Nanobody mutations against an AbrB-family DNA-binding domain

The site on this target, an AbrB-family looped-hinge helix DNA-binding domain protein from Paenisporosarcina, posed a mixed chemical problem. Its β-strands placed tyrosines and cysteines among acidic and basic side chains, so a binder had to cover nonpolar surface while giving partners to the polar groups it buried.

Target sequence: MSIEIYTCKDFPATGLLRIPKKFQILLGLQTGRKVDIAYEEKMIFIRKENPKSSHNKRLMSDNGYIKIPKEIIDIANITSEDEYCLYVDEPNKQMVVKI

Starting nanobody: QVQLQESGGGLVQAGGSLTLSCAVSGLKRRIHAMGWFRQAPGKEREFVAAINVIFDRTYYTDSVKGRFTISRDNAKNTVFLQMNSLKPEDTAVYYCAATSGPRRIIIGAPESYNYWGQGTQVTVSS

Computed backbone of the complex, before any changes:
């Protein structure tokens, strides 16, 4: 049986999203290191940093928070009244956040 | 107050078909997932099928794959379970469930669902 695990929350006014520790482990993300952030069609993709990519890069704090780039907030028209849901996409080694 | 209304249960011969439906009313927030669980007498409630509304994915327990299809009518907040090639082993009370609001969701886990219907009996005779 396939089991999918995901989390839904209200979008924070600060734009700071916490990456669950389980997802950090599954994706090989480390606090104090950067992550790549990409946006496409109401989805935000978070991956381990590829230094060669031109994607937005954000530091993941010691508590697992990343700041969603303001340009993504603006393009997607995200407000604190929105919900988001996140899960790990293991085959593609990324976390997916859907608005 | 949120209500889930199941319908479509009944008595059917083995090899037959039934369609269950479940309508959600009174919910003010976005539905994250909807699913079906079943419980036969003397057994624990088990996962049958679910739809991840956020990411548009469907999930089935192995014993129903290829026979059951879950689908959803977005406009009406209604989920359906098409049950084909029914077997006596499918006899159970079928419960509709939904989850909404801030939470962690494990699709096949009943603990992830915060709204439940009252159940509808499905009986498959040989």
């Amino acid at each position: 049986m396939s089991i999918e695990i995901y989390t839904c929350k209200d979008f924070p006014a600060t734009g700071l999203l916490r990456i669950p520790k389980k997802f950090q482990i599954l994706l090989g993300l480390q606090t104090g290191r950067k992550v790549d952030i990409a946006y496409e069609e109401k989805m935000i993709f978070i991956r381990k940093e590829n230094p060669k990519s031109s994607h937005n890069k954000r530091l993941m704090s010691d508590n697992g928070y990343i700041k969603i780039p303001k340009e993504i907030i603006d393009i997607a028209n995200i407000t604190s009244e929105d919900e988001y849901c996140l899960y790990v996409d293991e085959p593609n080694k990324q976390m997916v956040v859907k608005i | 107050q949120v209500q889930l209304q199941e319908s479509g249960g009944g008595l059917v011969q083995a090899g037959g078909s039934l369609t269950l439906s479940c309508a959600v009313s009174g919910l003010k927030r976005r539905i994250h997932a909807m699913g079906w669980f079943r419980q036969a007498p003397g057994k624990e409630r088990e996962f049958v099928a679910a739809i991840n509304v956020i990411f548009d994915r469907t999930y089935y327990t192995d014993s129903v794959k290829g026979r059951f299809t879950i689908s959803r009518d977005n406009a009406k907040n209604t989920v359906f379970l098409q049950m084909n090639s029914l077997k006596p082993e499918d006899t159970a009370v079928y419960y509709c469930a939904a989850t909404s609001g801030p939470r962690r969701i494990i699709i096949g886990a009943p603990e992830s669902y915060n709204y439940w219907g009252q159940g509808t009996q499905v009986t498959v005779s040989s």

Numbering is sequential along each chain, with no antibody scheme applied. Every structure and every verdict on binding came from computation, and none from measurement. Mutations are all in the nanobody, and each step was compared with the reference, the best design up to that point.

Step 1. His32→Ser/Pro102→Thr changed a CDR1 histidine that hydrogen-bonded to the backbone of target Tyr6 and lay against Cys8, and a CDR3 proline that grazed target Cys8, Lys9 and Asp10. The pair was predicted to diminish binding greatly, and no reliable pose emerged. Serine may have been too short to replace histidine, or the loop may have needed proline's stiffness.

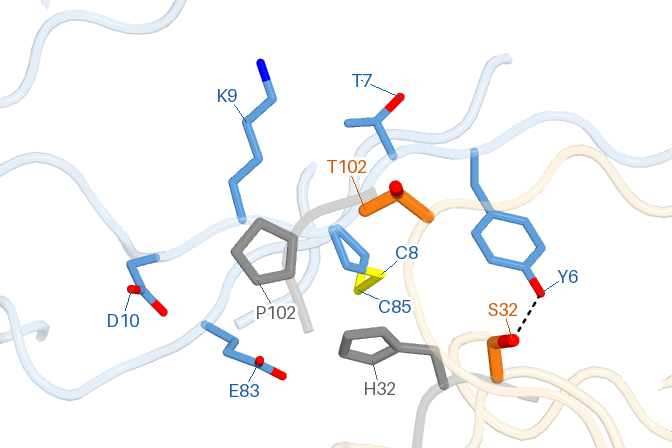
His32→Ser/Pro102→Thr near target Tyr6, Cys8 and Asp10, with old side chains gray, new ones orange and target residues blue. These views use one predicted model apiece and draw its polar contacts as dashes; only those that persist from model to model count as bonds in the text.

Step 2. Arg57→Ile/Ile105→Leu altered a CDR2 salt-bridge partner of target Glu4 and a CDR3 residue that packed against target Tyr6 and paired with its backbone. By the model, this variant was far less likely to bind, and its placement was uncertain. Losing the charge could have been responsible, as could losing isoleucine's β-branch, which favors strand conformations.

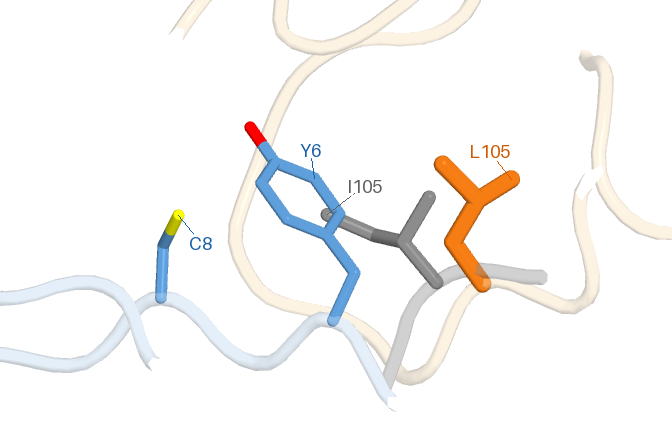
Ile105→Leu with target Tyr6 and Cys8.

Step 3. In Arg30→Ser/Ile105→Pro, the CDR1 arginine had formed a salt bridge with target Glu83, while Ile105 again supplied the pairing with target Tyr6. Predicted binding fell sharply, leaving no trustworthy complex. Proline has no backbone NH and suits strand pairing poorly, though the lost salt bridge may also have mattered.

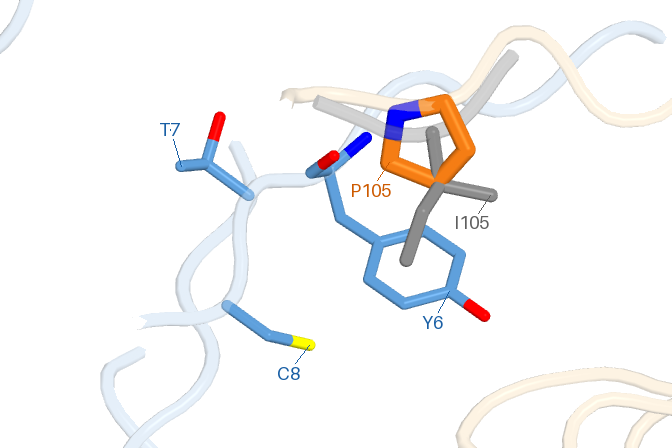
Ile105→Pro laid onto the reference pose, with target Tyr6, Thr7 and Cys8.

Step 4. Arg29→Ile/Arg103→Leu replaced one arginine bridging target Asp10 and Glu83 and another whose backbone bonded to that of target Cys8. The model judged the result less likely to bind and could not settle on a pose. Leucine can keep a backbone bond, so the missing charge at 29 was a plausible, untested cause.

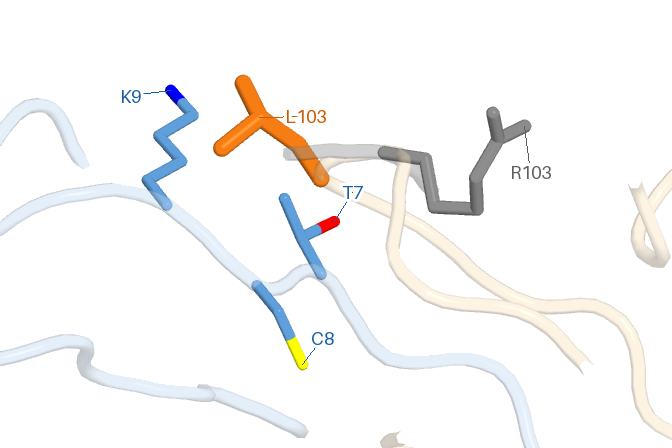
Arg103→Leu placed on the reference pose, beside target Thr7, Cys8 and Lys9.

Step 5. Phe55→Trp/Arg104→Asp changed a CDR2 ring resting on target Tyr6, Cys85, Tyr87 and Lys98, and a CDR3 arginine that touched target Ile5 and lay near the like charge of Lys22. Together they were predicted to boost binding, and the variant became the reference. Trp55 added target Leu86 to the earlier contacts, Asp104 hydrogen-bonded to target Thr7, and nanobody Arg30 gained a bond to the target's Glu83 backbone. Broader packing and relief of repulsion could both have helped.

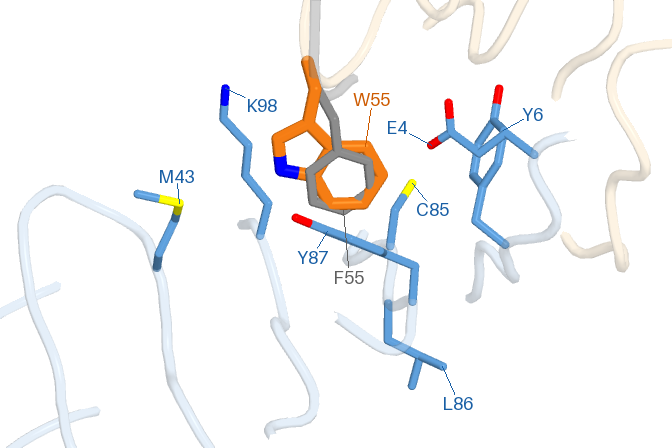
Phe55→Trp among target Tyr6, Cys85, Leu86, Tyr87 and Lys98.

Step 6. Trp55→Phe alone reversed one of those mutations, removing the indole that spanned target Tyr6, Cys85, Leu86, Tyr87 and Lys98. The revertant was less likely to bind, by the model, so tryptophan stayed. Phenylalanine here reached target Val96 but lost Tyr6. It had touched Tyr6 in the starting design, so the likelier lesson was that the larger ring covered the whole patch better.

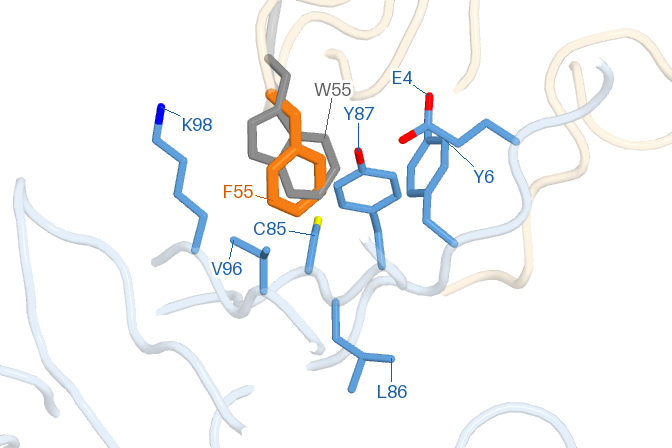
Trp55→Phe with target Tyr6, Cys85, Tyr87, Val96 and Lys98.

Step 7. Of the residues changed in Ile31→Leu/Val53→Ile/Asp104→Thr/Ala109→Ser, only Asp104 had a steady contact, its hydrogen bond to target Thr7. The set was predicted to boost binding, and all four were carried forward. Thr104 kept that bond, the other three made no lasting contact, and nanobody Arg30 lost its bond to the target's Glu83 backbone. Threonine's strand preference may have helped, but the contacts did not explain the gain and no mutation was isolated.

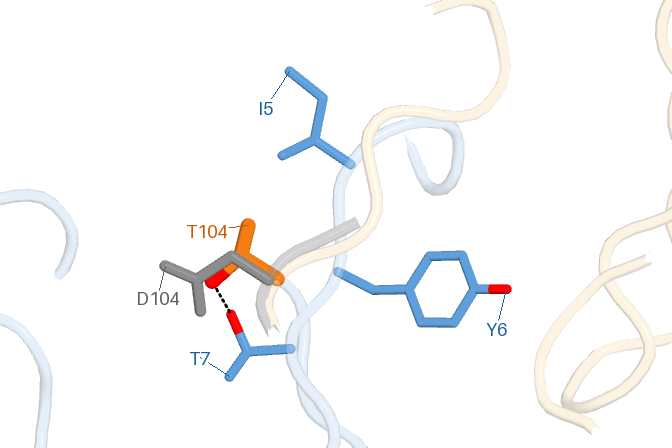
Asp104→Thr beside target Ile5, Tyr6 and Thr7.

Step 8. Trp55→Leu put an aliphatic side chain in place of a ring that now touched target Ile3 as well as its five earlier partners. The model made this variant far less likely to bind. Leu55 reached only target Tyr87, and neighboring Ile54 lost its backbone hydrogen bond with target Lys98. Hydrophobicity alone seemed insufficient: tryptophan outperformed both phenylalanine and leucine, consistent with a need for a broad, flat surface.

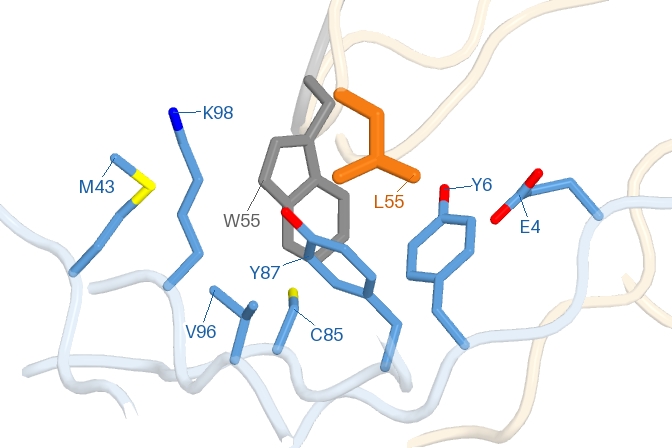
Trp55→Leu with target Tyr6, Cys85, Tyr87 and Lys98.

Step 9. Ala33→Gly removed a CDR1 methyl group that only brushed target Tyr6. This was predicted to boost binding and gave a new reference. Gly33 still made little contact, but nanobody Tyr59 gained a hydrogen bond to the backbone of target Glu4. The extra room or flexibility may have let the surrounding residues sit better.

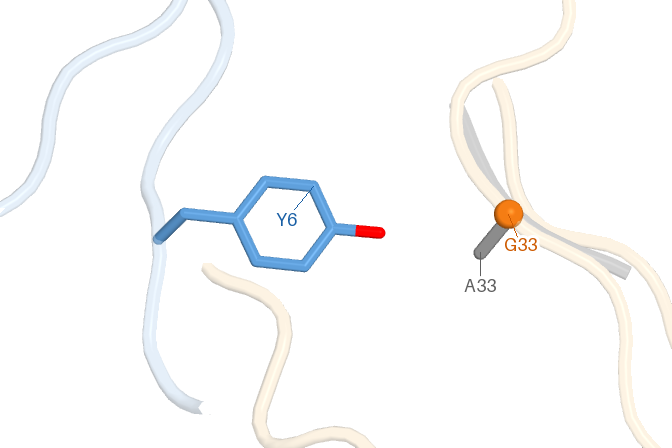
Ala33→Gly next to target Tyr6.

Step 10. Arg30→Leu/His32→Phe/Tyr59→Asp/Thr99→Arg came next. Arg30 had skimmed target Glu83 and Ile99, and Thr99 had no steady partner. His32 had bonded to target Tyr6 and Glu83 and packed against Cys8, while Tyr59 had covered target Ile3 and Glu4 and bonded to their backbone. A large predicted loss of binding followed, with no dependable pose. Phenylalanine lacks histidine's polar nitrogens, and Asp59 would put acid near target Glu4, so either could have contributed.

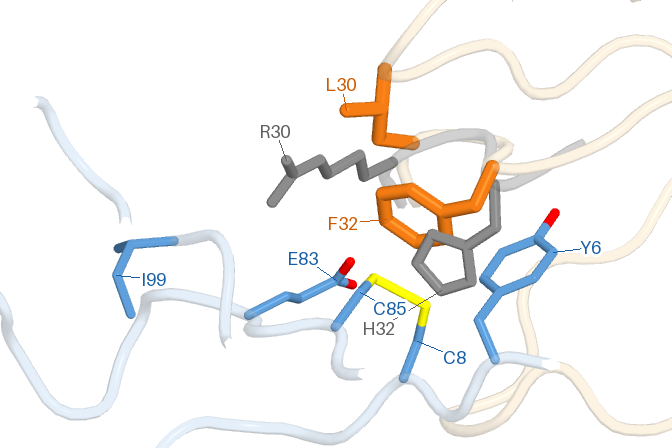
His32→Phe/Arg30→Leu overlaid on the reference pose, with target Tyr6, Cys8, Glu83 and Ile99.

Step 11. Arg29→Glu/His32→Leu/Arg57→Lys/Thr99→Ile revisited the salt bridges to target Asp10 and Glu83, the histidine's bonds, an arginine now resting on target Ile3, and the noncontacting threonine. The variant was much less likely to bind, by the model, and lacked a credible pose. Glu29 would face two target acids and Leu32 could offer no side-chain hydrogen bond, but their effects were not separated.

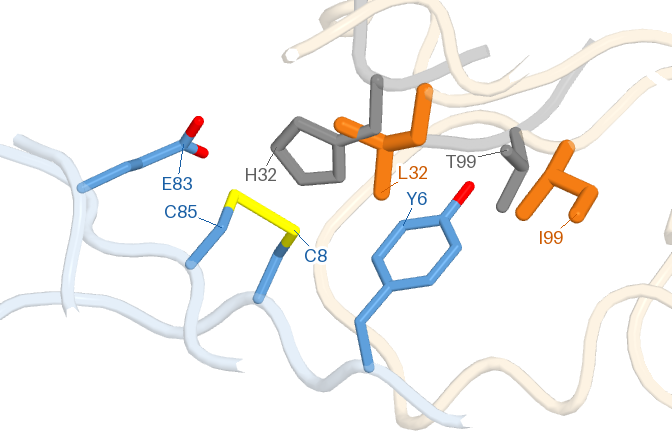
His32→Leu/Thr99→Ile with target Tyr6, Cys8, Glu83 and Cys85.

Step 12. Ile54→Phe/Arg103→Pro changed a CDR2 residue nestled against target Cys85 and Lys98, and the backbone partner of target Cys8. These mutations were predicted to diminish binding severely, and the docking became unreliable. Proline may have distorted the strand pairing, or phenylalanine may have crowded its neighbors.

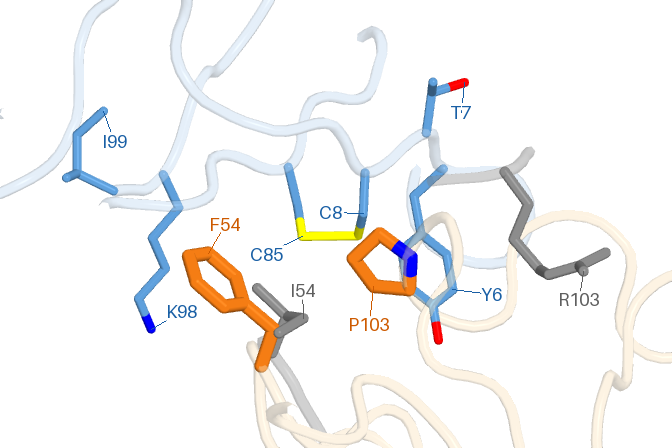
Ile54→Phe/Arg103→Pro set on the reference pose, with target Cys8, Cys85 and Lys98.

Step 13. Gly33→Tyr/Thr104→Tyr placed large rings at one position just touching target Tyr6 and another hydrogen-bonded to target Thr7. Binding was far less likely in the model, which found no convincing arrangement. Crowding at either position was a reasonable explanation.

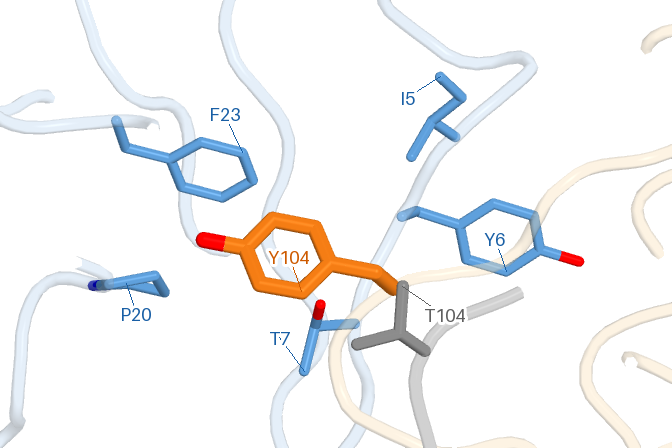
Thr104→Tyr superimposed on the reference pose, near target Ile5, Thr7, Pro20 and Phe23.

Step 14. Trp55→Phe/Thr104→Ser/Ile106→Ser/Ile107→Leu altered the broad CDR2 contact and three CDR3 residues. Thr104 had bonded to target Thr7, Ile106 had touched target Ile5, and Ile107 had paired with the target's Glu4 backbone while packing against Glu4 and Tyr6. Predicted binding dropped steeply, without a well-defined pose. Phe55 had already been unfavorable alone, and removing three β-branched residues may also have loosened the strand.

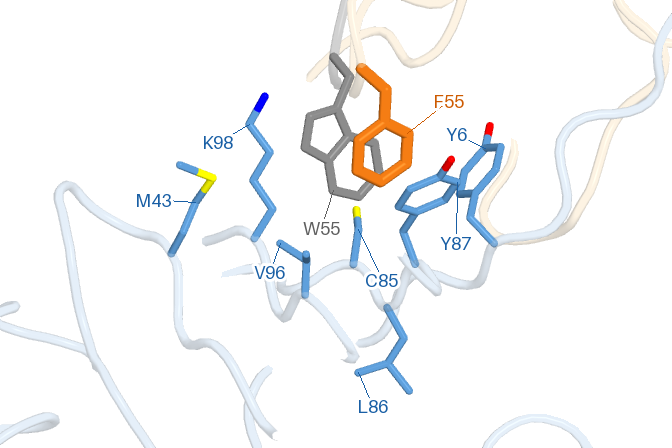
Trp55→Phe amid target Tyr6, Cys85, Leu86, Tyr87 and Lys98.

Step 15. Gly33→Val, on its own, added a branched side chain where glycine had scarcely met target Tyr6. It was predicted to diminish binding greatly, and no pose could be trusted. With glycine ahead of alanine, and the tyrosine-containing variant also poor, the position appeared to have little room for any side chain.

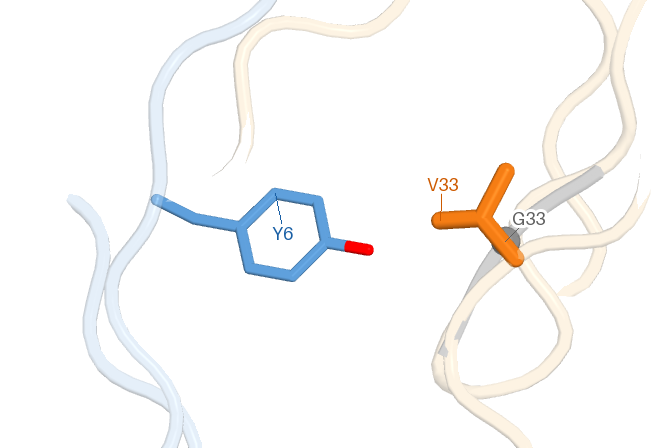
Gly33→Val alongside target Tyr6.

Step 16. Gly101→Ala added a methyl group to a CDR3 residue in faint contact with target Cys8. The model rated the variant far less likely to bind and gave no secure placement. The contacts did not explain this, although the loop may have required backbone angles that only glycine adopts easily.

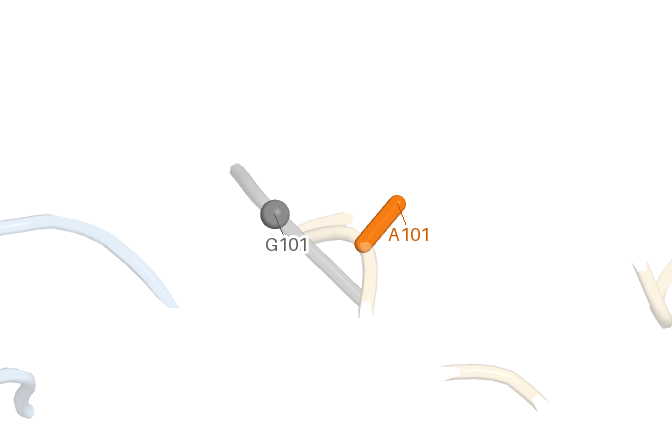
Gly101→Ala, with no target residue close enough to be drawn.

The best design was that of step 9, carrying Ile31→Leu/Ala33→Gly/Val53→Ile/Phe55→Trp/Arg104→Thr/Ala109→Ser relative to the start. By the model, it was far more likely to bind than the starting nanobody, and its interface was predicted with confidence.

Final nanobody: QVQLQESGGGLVQAGGSLTLSCAVSGLKRRLHGMGWFRQAPGKEREFVAAINIIWDRTYYTDSVKGRFTISRDNAKNTVFLQMNSLKPEDTAVYYCAATSGPRTIIIGSPESYNYWGQGTQVTVSS

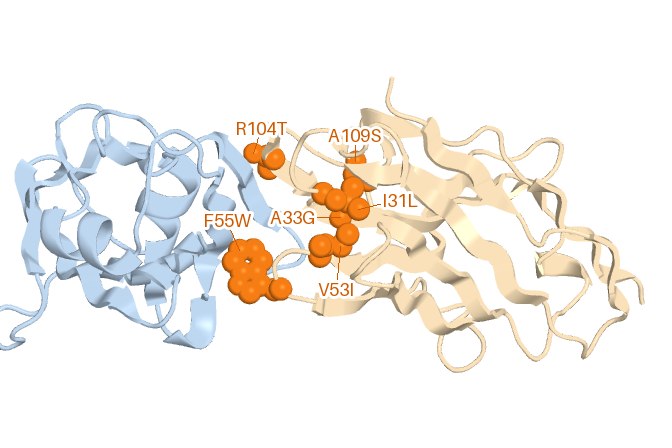
The final complex, with the target pale blue, the nanobody pale orange and side chains that differ from the start as orange spheres.

The predictions favored a binder that paired a strand with the target's backbone at Glu4, Tyr6 and Cys8, through nanobody Ile107, Ile105 and Arg103. Between these, Ile106 covered target Ile5 and a small polar residue at 104 bonded to target Thr7. The clearest side-chain preferences were tryptophan at nanobody 55, spread over target Tyr6, Cys85, Leu86, Tyr87 and Lys98, and glycine at 33 and 101.

The favored design also kept Arg29 against target Asp10 and Glu83, His32 bonded to target Tyr6 and Glu83, Ile54 against target Cys85 and Lys98, and Tyr59 along target Ile3 and Glu4, although these were changed only in combinations. The predictions argued against shrinking the ring at 55 or enlarging either glycine and, less directly, against proline in the pairing strand or stripping charge and hydrogen bonding from CDR1.